The starting design was a nanobody of 125 residues, set against the molybdopterin synthase sulfur carrier subunit from Thermodesulfobacteriota. Its CDR3 ran alongside a target strand, while CDR1 and CDR2 met a neighbouring loop.

The target sequence was: MGLLFMALKVFLSSTLRKYYPGYESSAGIDFHLEEGTSVAALLRNLKIPQKWVKIVMVDGVNAAFDHPLEGNERVAFFPPVGGG

The starting nanobody was: QVQLVESGGGLVQTGGSLRLSCAASGRTDRIKSMGWFRQAPGKEREFVSSIILGIDRTFYANSVKGRFTISRDNAKNTVYLQMNSLKAEDTAVYYCAAARRILVNGPLPELYDYWGQGTQVTVSS

Structure prediction before any mutation:
């Protein structure tokens, strides 16, 4: 029962890491969210502008910004190619 | 190894204020988040407040929003909990906690790596 509410892990690539000084790729960011929260809402709560996110991976699978999260996933965000 | 030492607890009347301090010592360079939890007799340990060090982003349990403020000392690895408008239900042992991970809204005790011994806060009429 205590393992059902594991924190969501967020991983940031490249320039997105600037939003969280001290970010370490081995650990990522632990985030506790309510079930059903969308990827877009996750970005708002992380205070990362959605316009700087090109690719979203949820448990290794590409996902849309309106994808609902359960709260235990590994979510990776990647910026646009070319440093933008 | 990190040691956390709380101070500032005590007896205070309803409506009063207290300021708790938590000093972190040891290998503190890897601490990314700190927080406060509390436990009343016979109850589960509950989240009070937390802060992401470096960016100073803060989070609060609904029961303390507007009354409690978490802050930090930029020069030291010390966090504070300013508790205003205290109520009887705030009576508890308050624990400082620290994590080596960035915790965004980190209400779960199992996410924290280090814990203090606790300081008693008693609110009476």
């Amino acid at each position: 029962m205590g393992l059902l509410f594991m924190a969501l892990k967020v991983f940031l690539s490249s320039t997105l890491r600037k939003y969280y000084p001290g970010y370490e790729s081995s650990a990522g960011i632990d985030f506790h969210l309510e079930e059903g929260t969308s990827v877009a809402a996750l970005l708002r709560n992380l205070k990362i502008p959605q316009k700087w996110v090109k690719i979203v991976m949820v448990d290794g699978v590409n996902a849309a910004f309106d994808h609902p999260l359960e709260g235990n996933e590994r979510v990776a965000f990647f910026p646009p190619v070319g440093g933008g | 190894q990190v040691q956390l030492v709380e101070s500032g607890g005590g007896l205070v009347q309803t409506g009063g204020s207290l300021r708790l301090s938590c000093a972190a010592s040891g290998r503190t360079d890897r601490i990314k988040s700190m927080g406060w939890f509390r436990q009343a007799p016979g109850k589960e340990r509950e989240f009070v407040s937390s802060i992401i060090l470096g960016i100073d982003r803060t989070f609060y349990a609904n029961s303390v929003k507007g009354r409690f403020t978490i802050s930090r000392d930029n020069a030291k690895n010390t966090v504070y909990l300013q508790m205003n408008s205290l109520k009887a239900e705030d009576t508890a042992v308050y624990y400082c906690a620290a994590a080596r991970r960035i915790l965004v809204n980190g209400p779960l005790p199992e996410l924290y790596d280090y814990w203090g011994q606790g300081t008693q806060v008693t609110v009476s009429s």

All structures and outcomes described here were computed, and none was confirmed by experiment. Residues are numbered sequentially along each chain, not by an antibody convention.

In CDR3, I102 and V104 made backbone hydrogen bonds with target D30, and V104 also with target H32, while their side chains lay among target Y20, I29 and F31. In CDR2, I55 covered target Y20 and P21, and R57 reached target N45 and K47. Salt bridges joined binder K32 to target E24 and binder R101 to target D30. Each candidate was made from, and compared with, the best design so far, called the template.

The first candidate changed G to L at position 106, a CDR3 site with no steady target contact. The mutation was predicted to reduce affinity sharply. No reliable bound structure emerged, so contacts offered no explanation, although this version of the loop may have needed glycine's flexibility.

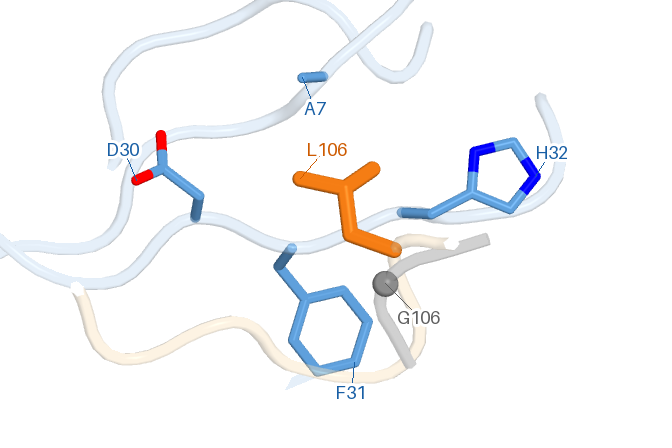
G to L at position 106, with the old side chain in gray, the new in orange, and target A7, D30, F31 and H32 in blue. Only one of the repeated predictions is pictured each time, with dashes for its possible hydrogen bonds; only those that persist from model to model count as bonds in the text.

V to W at position 104 replaced the side chain lying against target Y20 and F31. The mutant was expected to bind far less avidly than the template. It could not be placed with confidence, and the indole was perhaps too large for a position held by backbone hydrogen bonds.

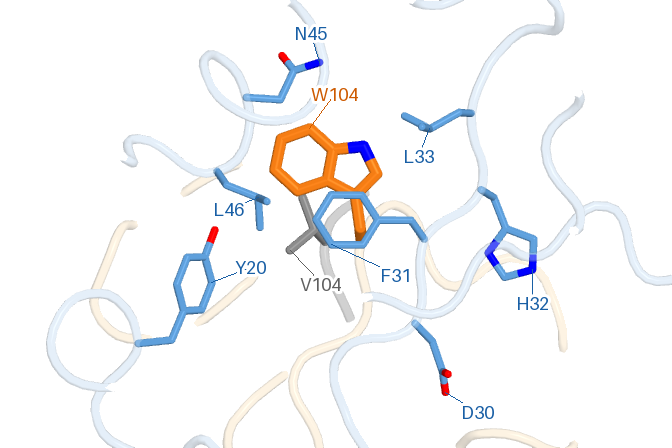
V to W at position 104, near target Y20, F31 and L46.

The next candidate combined G to P at position 54, N to H at 105 and G to L at 106. Neither glycine had a steady contact, whereas N105 hydrogen-bonded to the backbone of target H32. Versus the template, this was probably the weaker binder, by prediction. Its placement was uncertain, and no single mutation could be blamed.

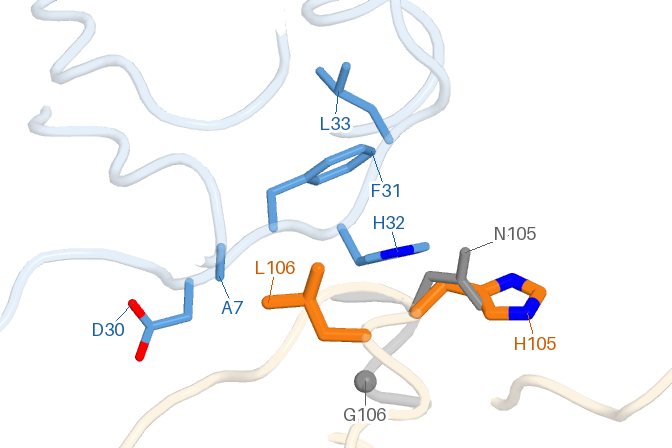
G to L at position 106 and N to H at 105, overlaid on the template's pose near target D30, F31 and H32.

I to M at position 52 came with L to M at 103 and L to R at 108. The old residues respectively grazed target Y20 and rested on target D30 and H32. The computed verdict was a severely impaired binder. Without a dependable complex, the cause remained unresolved.

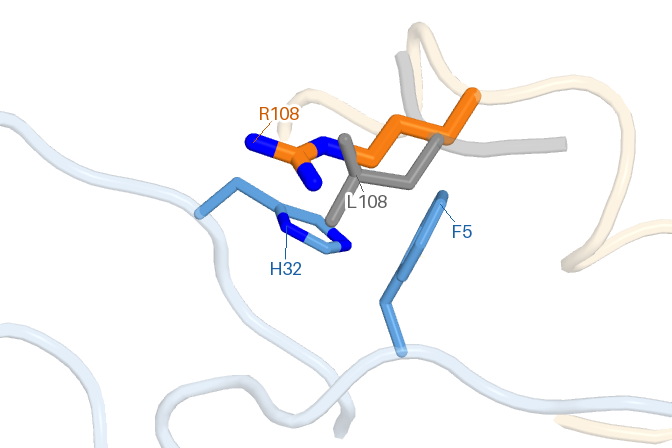
L to R at position 108, near target F5 and H32.

Another candidate joined G to P at position 54, V to M at 104 and G to L at 106. Of the old residues, only the valine had steady contacts, packing against target Y20 and F31 and pairing with the strand. This binder was predicted to outbind the template, and it became the new template. M104 kept the valine's contacts, P54 met target P21, and L106 lay against target A7, D30 and H32. Binder P107 and L108 shifted from target H32 to F5. Since L106 had been harmful alone, its effect apparently depended on its companions, and the gain belonged to the set.

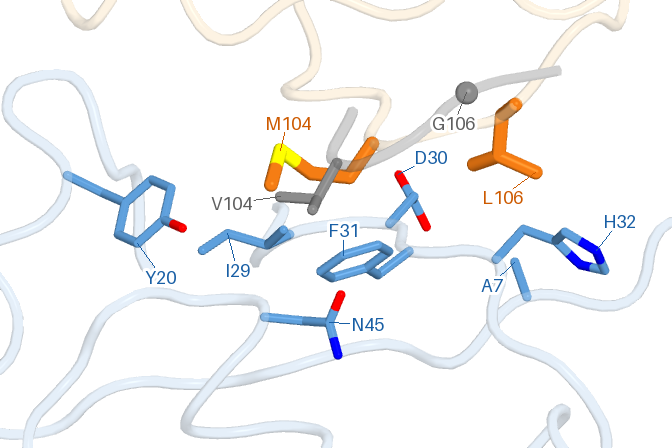
V to M at position 104 and G to L at 106, near target A7, Y20, F31 and H32.

I to W at position 102 was paired with M to V at 104. Both old residues bonded to the target strand, with I102 touching target I29 and M104 touching target Y20 and F31. For the modelled complex, this was a strongly affinity-reducing change. No convincing pose was found. Tryptophan may have crowded the strand, or valine may have suited the L106 loop poorly.

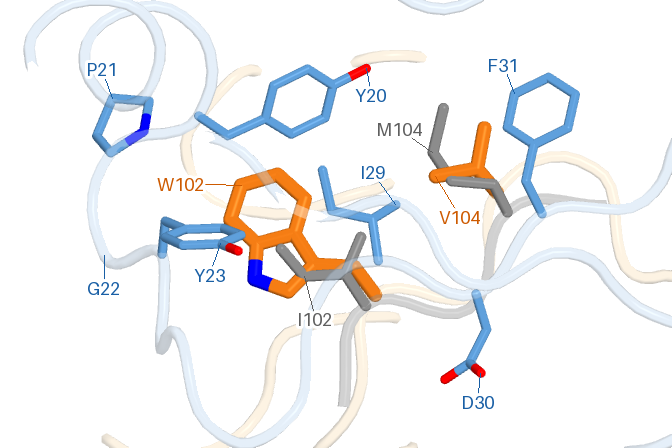
I to W at position 102 and M to V at 104, near target Y20, I29 and F31.

Further along CDR3, L to S at position 108 accompanied L to P at 111. L108 had rested on target F5, while L111 had no steady contact in this template. The mutant was expected to bind more avidly, and both mutations were carried forward. S108 only brushed target F5, P111 made no lasting contact, and L106 loosened from target A7 and D30. These contacts did not explain the gain.

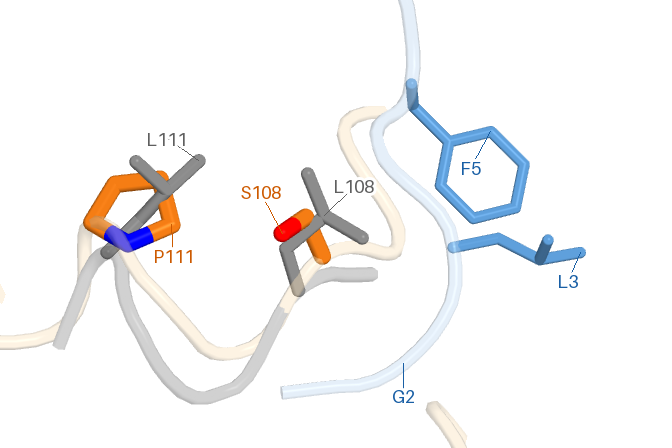
L to S at position 108 and L to P at 111, with target G2, L3 and F5.

N to H at position 105 altered a residue that touched target F31 and hydrogen-bonded to the backbone of target H32. The prediction made this probably a weaker binder than the template. Histidine kept the packing but lost the hydrogen bond, a likely cause of the decline, even though L106 regained target A7 and D30.

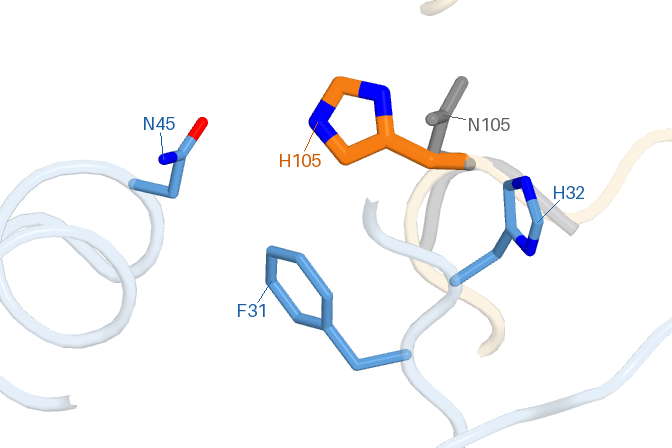
N to H at position 105, near target F31, H32 and N45.

I to L at position 55 came with R to L at 101. I55 had covered target Y20 and P21, and R101 had formed a salt bridge with target D30 close to the like charge of target K9. The predicted verdict was a greatly impaired binder. No trustworthy pose resulted. Leucine cannot form a salt bridge, which may have mattered, but the two mutations were not separated.

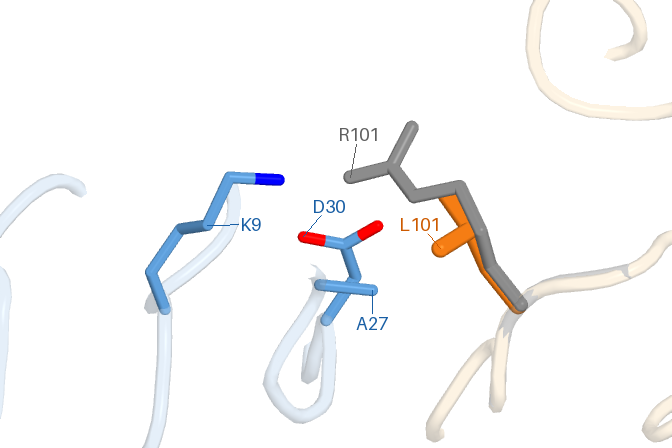
R to L at position 101, overlaid on the template's pose near target K9, A27 and D30.

M to I at position 104 changed the side chain against target Y20 and F31. This binder was predicted to underperform the template by a wide margin. Isoleucine kept the contacts and added target I29, but binder N105 lost both its packing and its hydrogen bond. Branching near the backbone, tolerated as valine in the starting design, may have disturbed the remodelled loop.

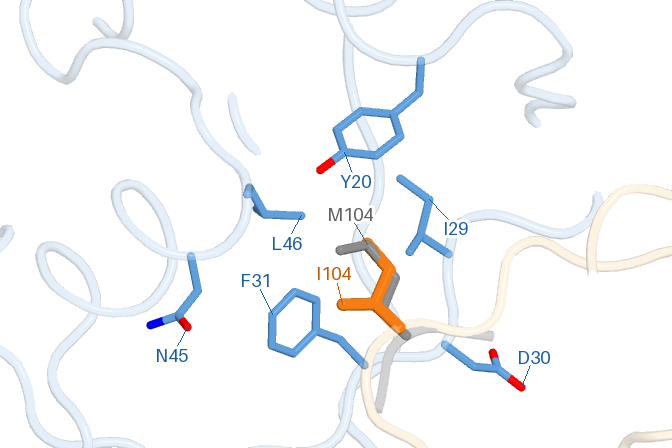
M to I at position 104, near target Y20, I29 and F31.

A CDR2 candidate carried L to F at position 53, R to S at 57 and F to W at 59. L53 had grazed target P21 and F59 target F31, while R57 lay against target K47 and hydrogen-bonded to the backbone of target N45. The change was computed to reduce affinity. F53 still only grazed its partner, and S57 and W59 made no steady contacts, although M104 gained target L46 and L106 target A7. The arginine's contacts may have been worth more than relief from a nearby positive charge.

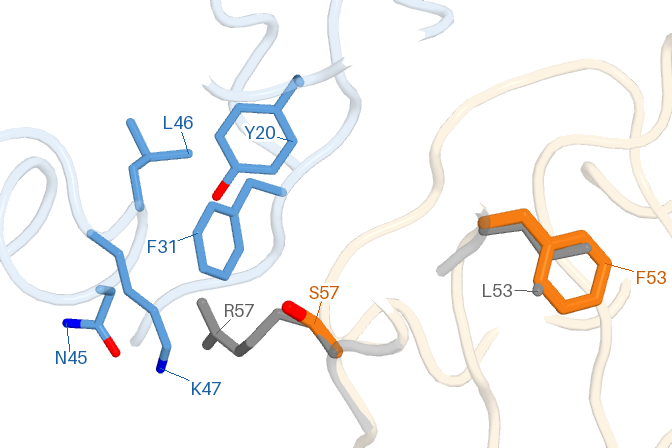
R to S at position 57 and L to F at 53, with target Y20, N45 and K47.

I to Y at position 55, R to Y at 101 and L to T at 103 were made together. I55 had lain on target Y20 and P21, and the other two had engaged target D30. The mutant was expected to bind much less avidly than the template. Its pose was unresolved, and loss of the salt bridge was again only one possible cause.

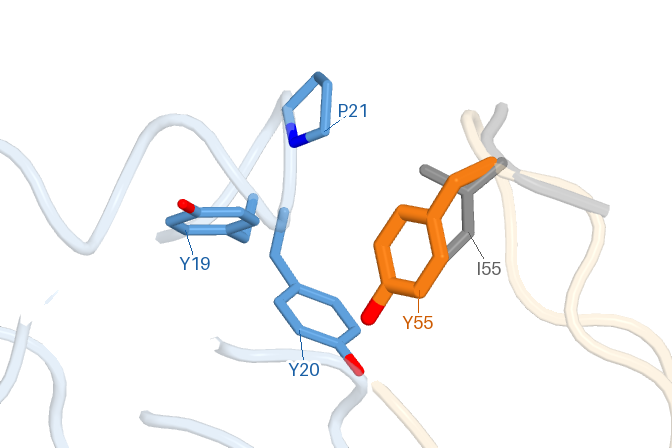
I to Y at position 55, overlaid on the template's pose near target Y19, Y20 and P21.

I to V at position 52 shortened a CDR2 residue that had no steady target contact. Versus the template, the variant was predicted to be the stronger binder, and it took the template's place. Valine made no steady contact either, so the interface did not explain the gain. The smaller side chain may have eased packing within the nanobody.

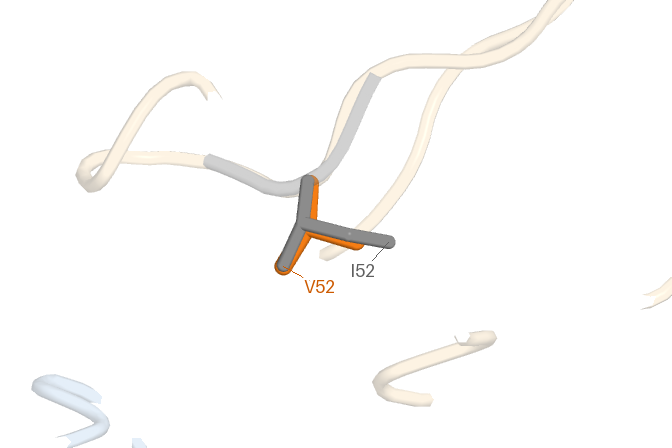
I to V at position 52, with no target residue close enough to be drawn.

The next candidate had K to R at position 32, I to V at 102 and L to I at 106. Binder K32 had touched target G22 and paired with target E24, I102 had packed against target Y20 and I29, and L106 had made only glancing contacts. The computed verdict was a badly impaired binder. R32 exchanged the salt bridge for a hydrogen bond to the backbone of target G22, and V102 lost target Y20. I106 settled against target D30, F31 and H32, while binder P107 lost target H32. The lost charge pairing and aromatic contacts plausibly outweighed the additions.

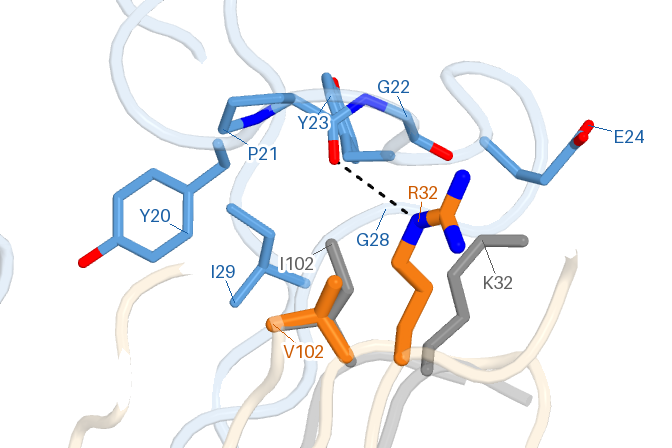
I to V at position 102 and K to R at 32, near target Y20, G22, E24 and I29.

M to I at position 104 was then made in the V52 template, where methionine still lay on target Y20 and F31. This binder was predicted to fall far short of the template. Isoleucine retained those contacts and R57 gained a hydrogen bond to target Y20, but N105 again lost its packing on target F31. The repetition suggested that isoleucine's cost arose through its neighbour.

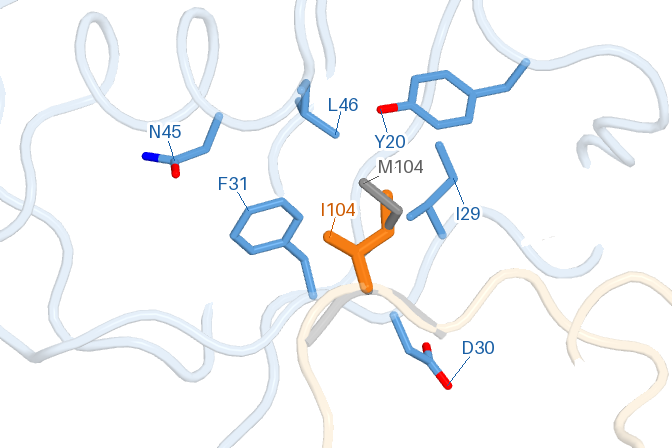
M to I at position 104, with target Y20, F31, N45 and L46.

P to F at position 54 was combined with I to P at 55 and L to F at 106. P54 and I55 had both covered target P21, I55 also met target Y20, and L106 had skimmed target F5, A7, D30 and H32. In the modelled complex, this change reduced affinity greatly. F106 packed against the residues leucine had skimmed, R57 bonded to target Y20 and M104 reached target I29. However, F54 only brushed the target, P55 kept target Y20 alone, and N105 lost target F31. Uncovering target P21 may have contributed.

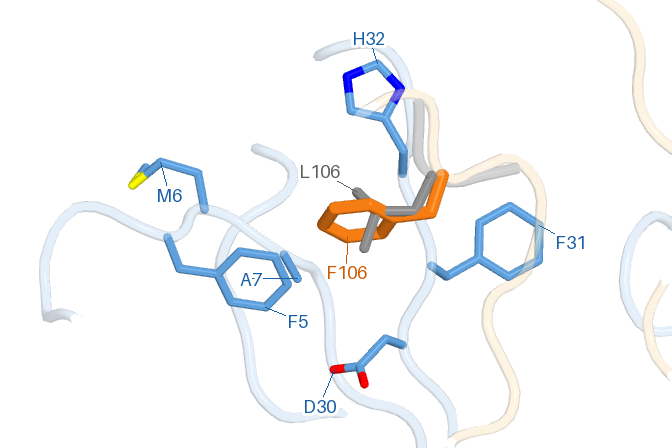
L to F at position 106, near target F5, A7, D30 and H32.

I to F at position 55 put an aromatic ring where isoleucine had met target Y20 and P21. The mutant was expected to bind less avidly than the template. Phenylalanine touched the same partners, so the contacts gave no reason, though isoleucine's shape may have fitted them better.

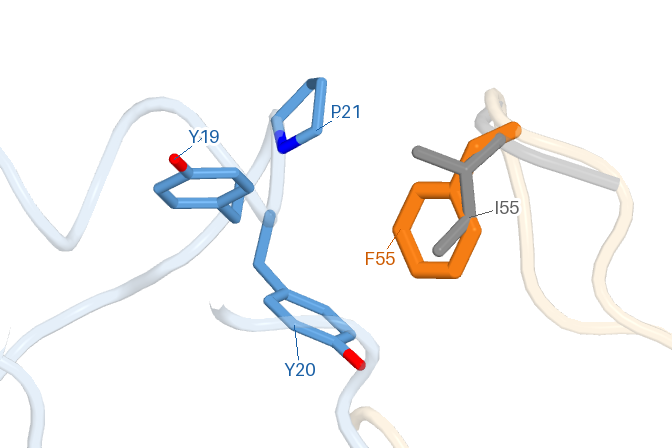
I to F at position 55, near target Y19, Y20 and P21.

I to R at position 102 came with L to A at 106 and S to Y at 108. I102 had sat against target Y20 and I29, while the other two touched the target only lightly. By prediction, this was a far weaker binder than the template. No reliable complex emerged. A charge in the largely nonpolar site of I102 was a plausible cause, but was not tested alone.

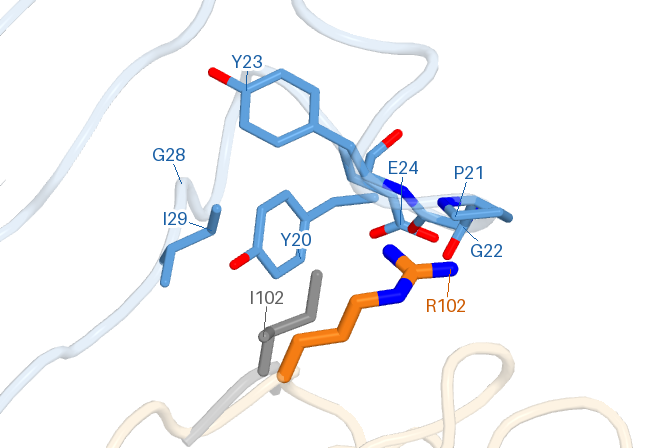
I to R at position 102, overlaid on the template's pose near target Y20, Y23 and I29.

The best design overall carried I to V at position 52, G to P at 54, V to M at 104, G to L at 106, L to S at 108 and L to P at 111. It was predicted to bind far better than the starting design, with a confidently modelled interface.

Its sequence was: QVQLVESGGGLVQTGGSLRLSCAASGRTDRIKSMGWFRQAPGKEREFVSSIVLPIDRTFYANSVKGRFTISRDNAKNTVYLQMNSLKAEDTAVYYCAAARRILMNLPSPEPYDYWGQGTQVTVSS

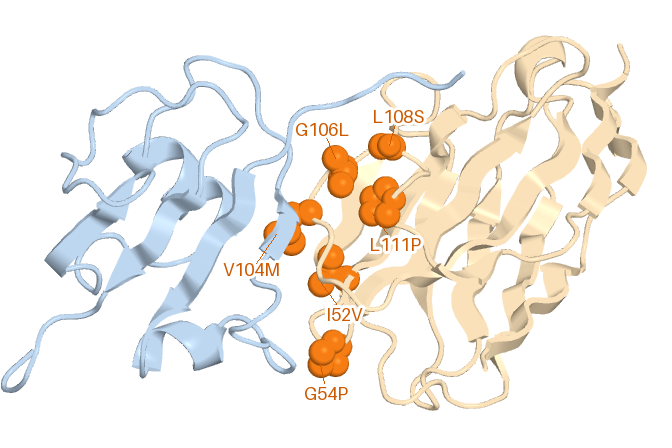
The whole final complex, with the target in pale blue, the binder in pale orange and the side chains that differ from the start as orange spheres.

The predictions favored a binder whose CDR3 paired its backbone with target D30 and H32 and laid medium-sized nonpolar side chains on target Y20, I29 and F31. That meant isoleucine at binder position 102 and, in the remodelled loop, unbranched methionine at 104, followed by asparagine at 105 for its hydrogen bond. Proline at 54 and isoleucine at 55 covered target P21. Binder K32, R57 and R101 supplied the surrounding polar contacts, although each was changed only alongside other mutations. At the margins, the predictions preferred valine at 52 and the pair of serine at 108 and proline at 111, while leucine at 106 was accepted only together with P54 and M104.

They disfavored tryptophan or isoleucine at 104, histidine at 105 and phenylalanine at 55, as well as combinations that replaced I102 or gave up the salt bridges to target E24 and D30. Extra contacts elsewhere did not make up for disturbing these central ones.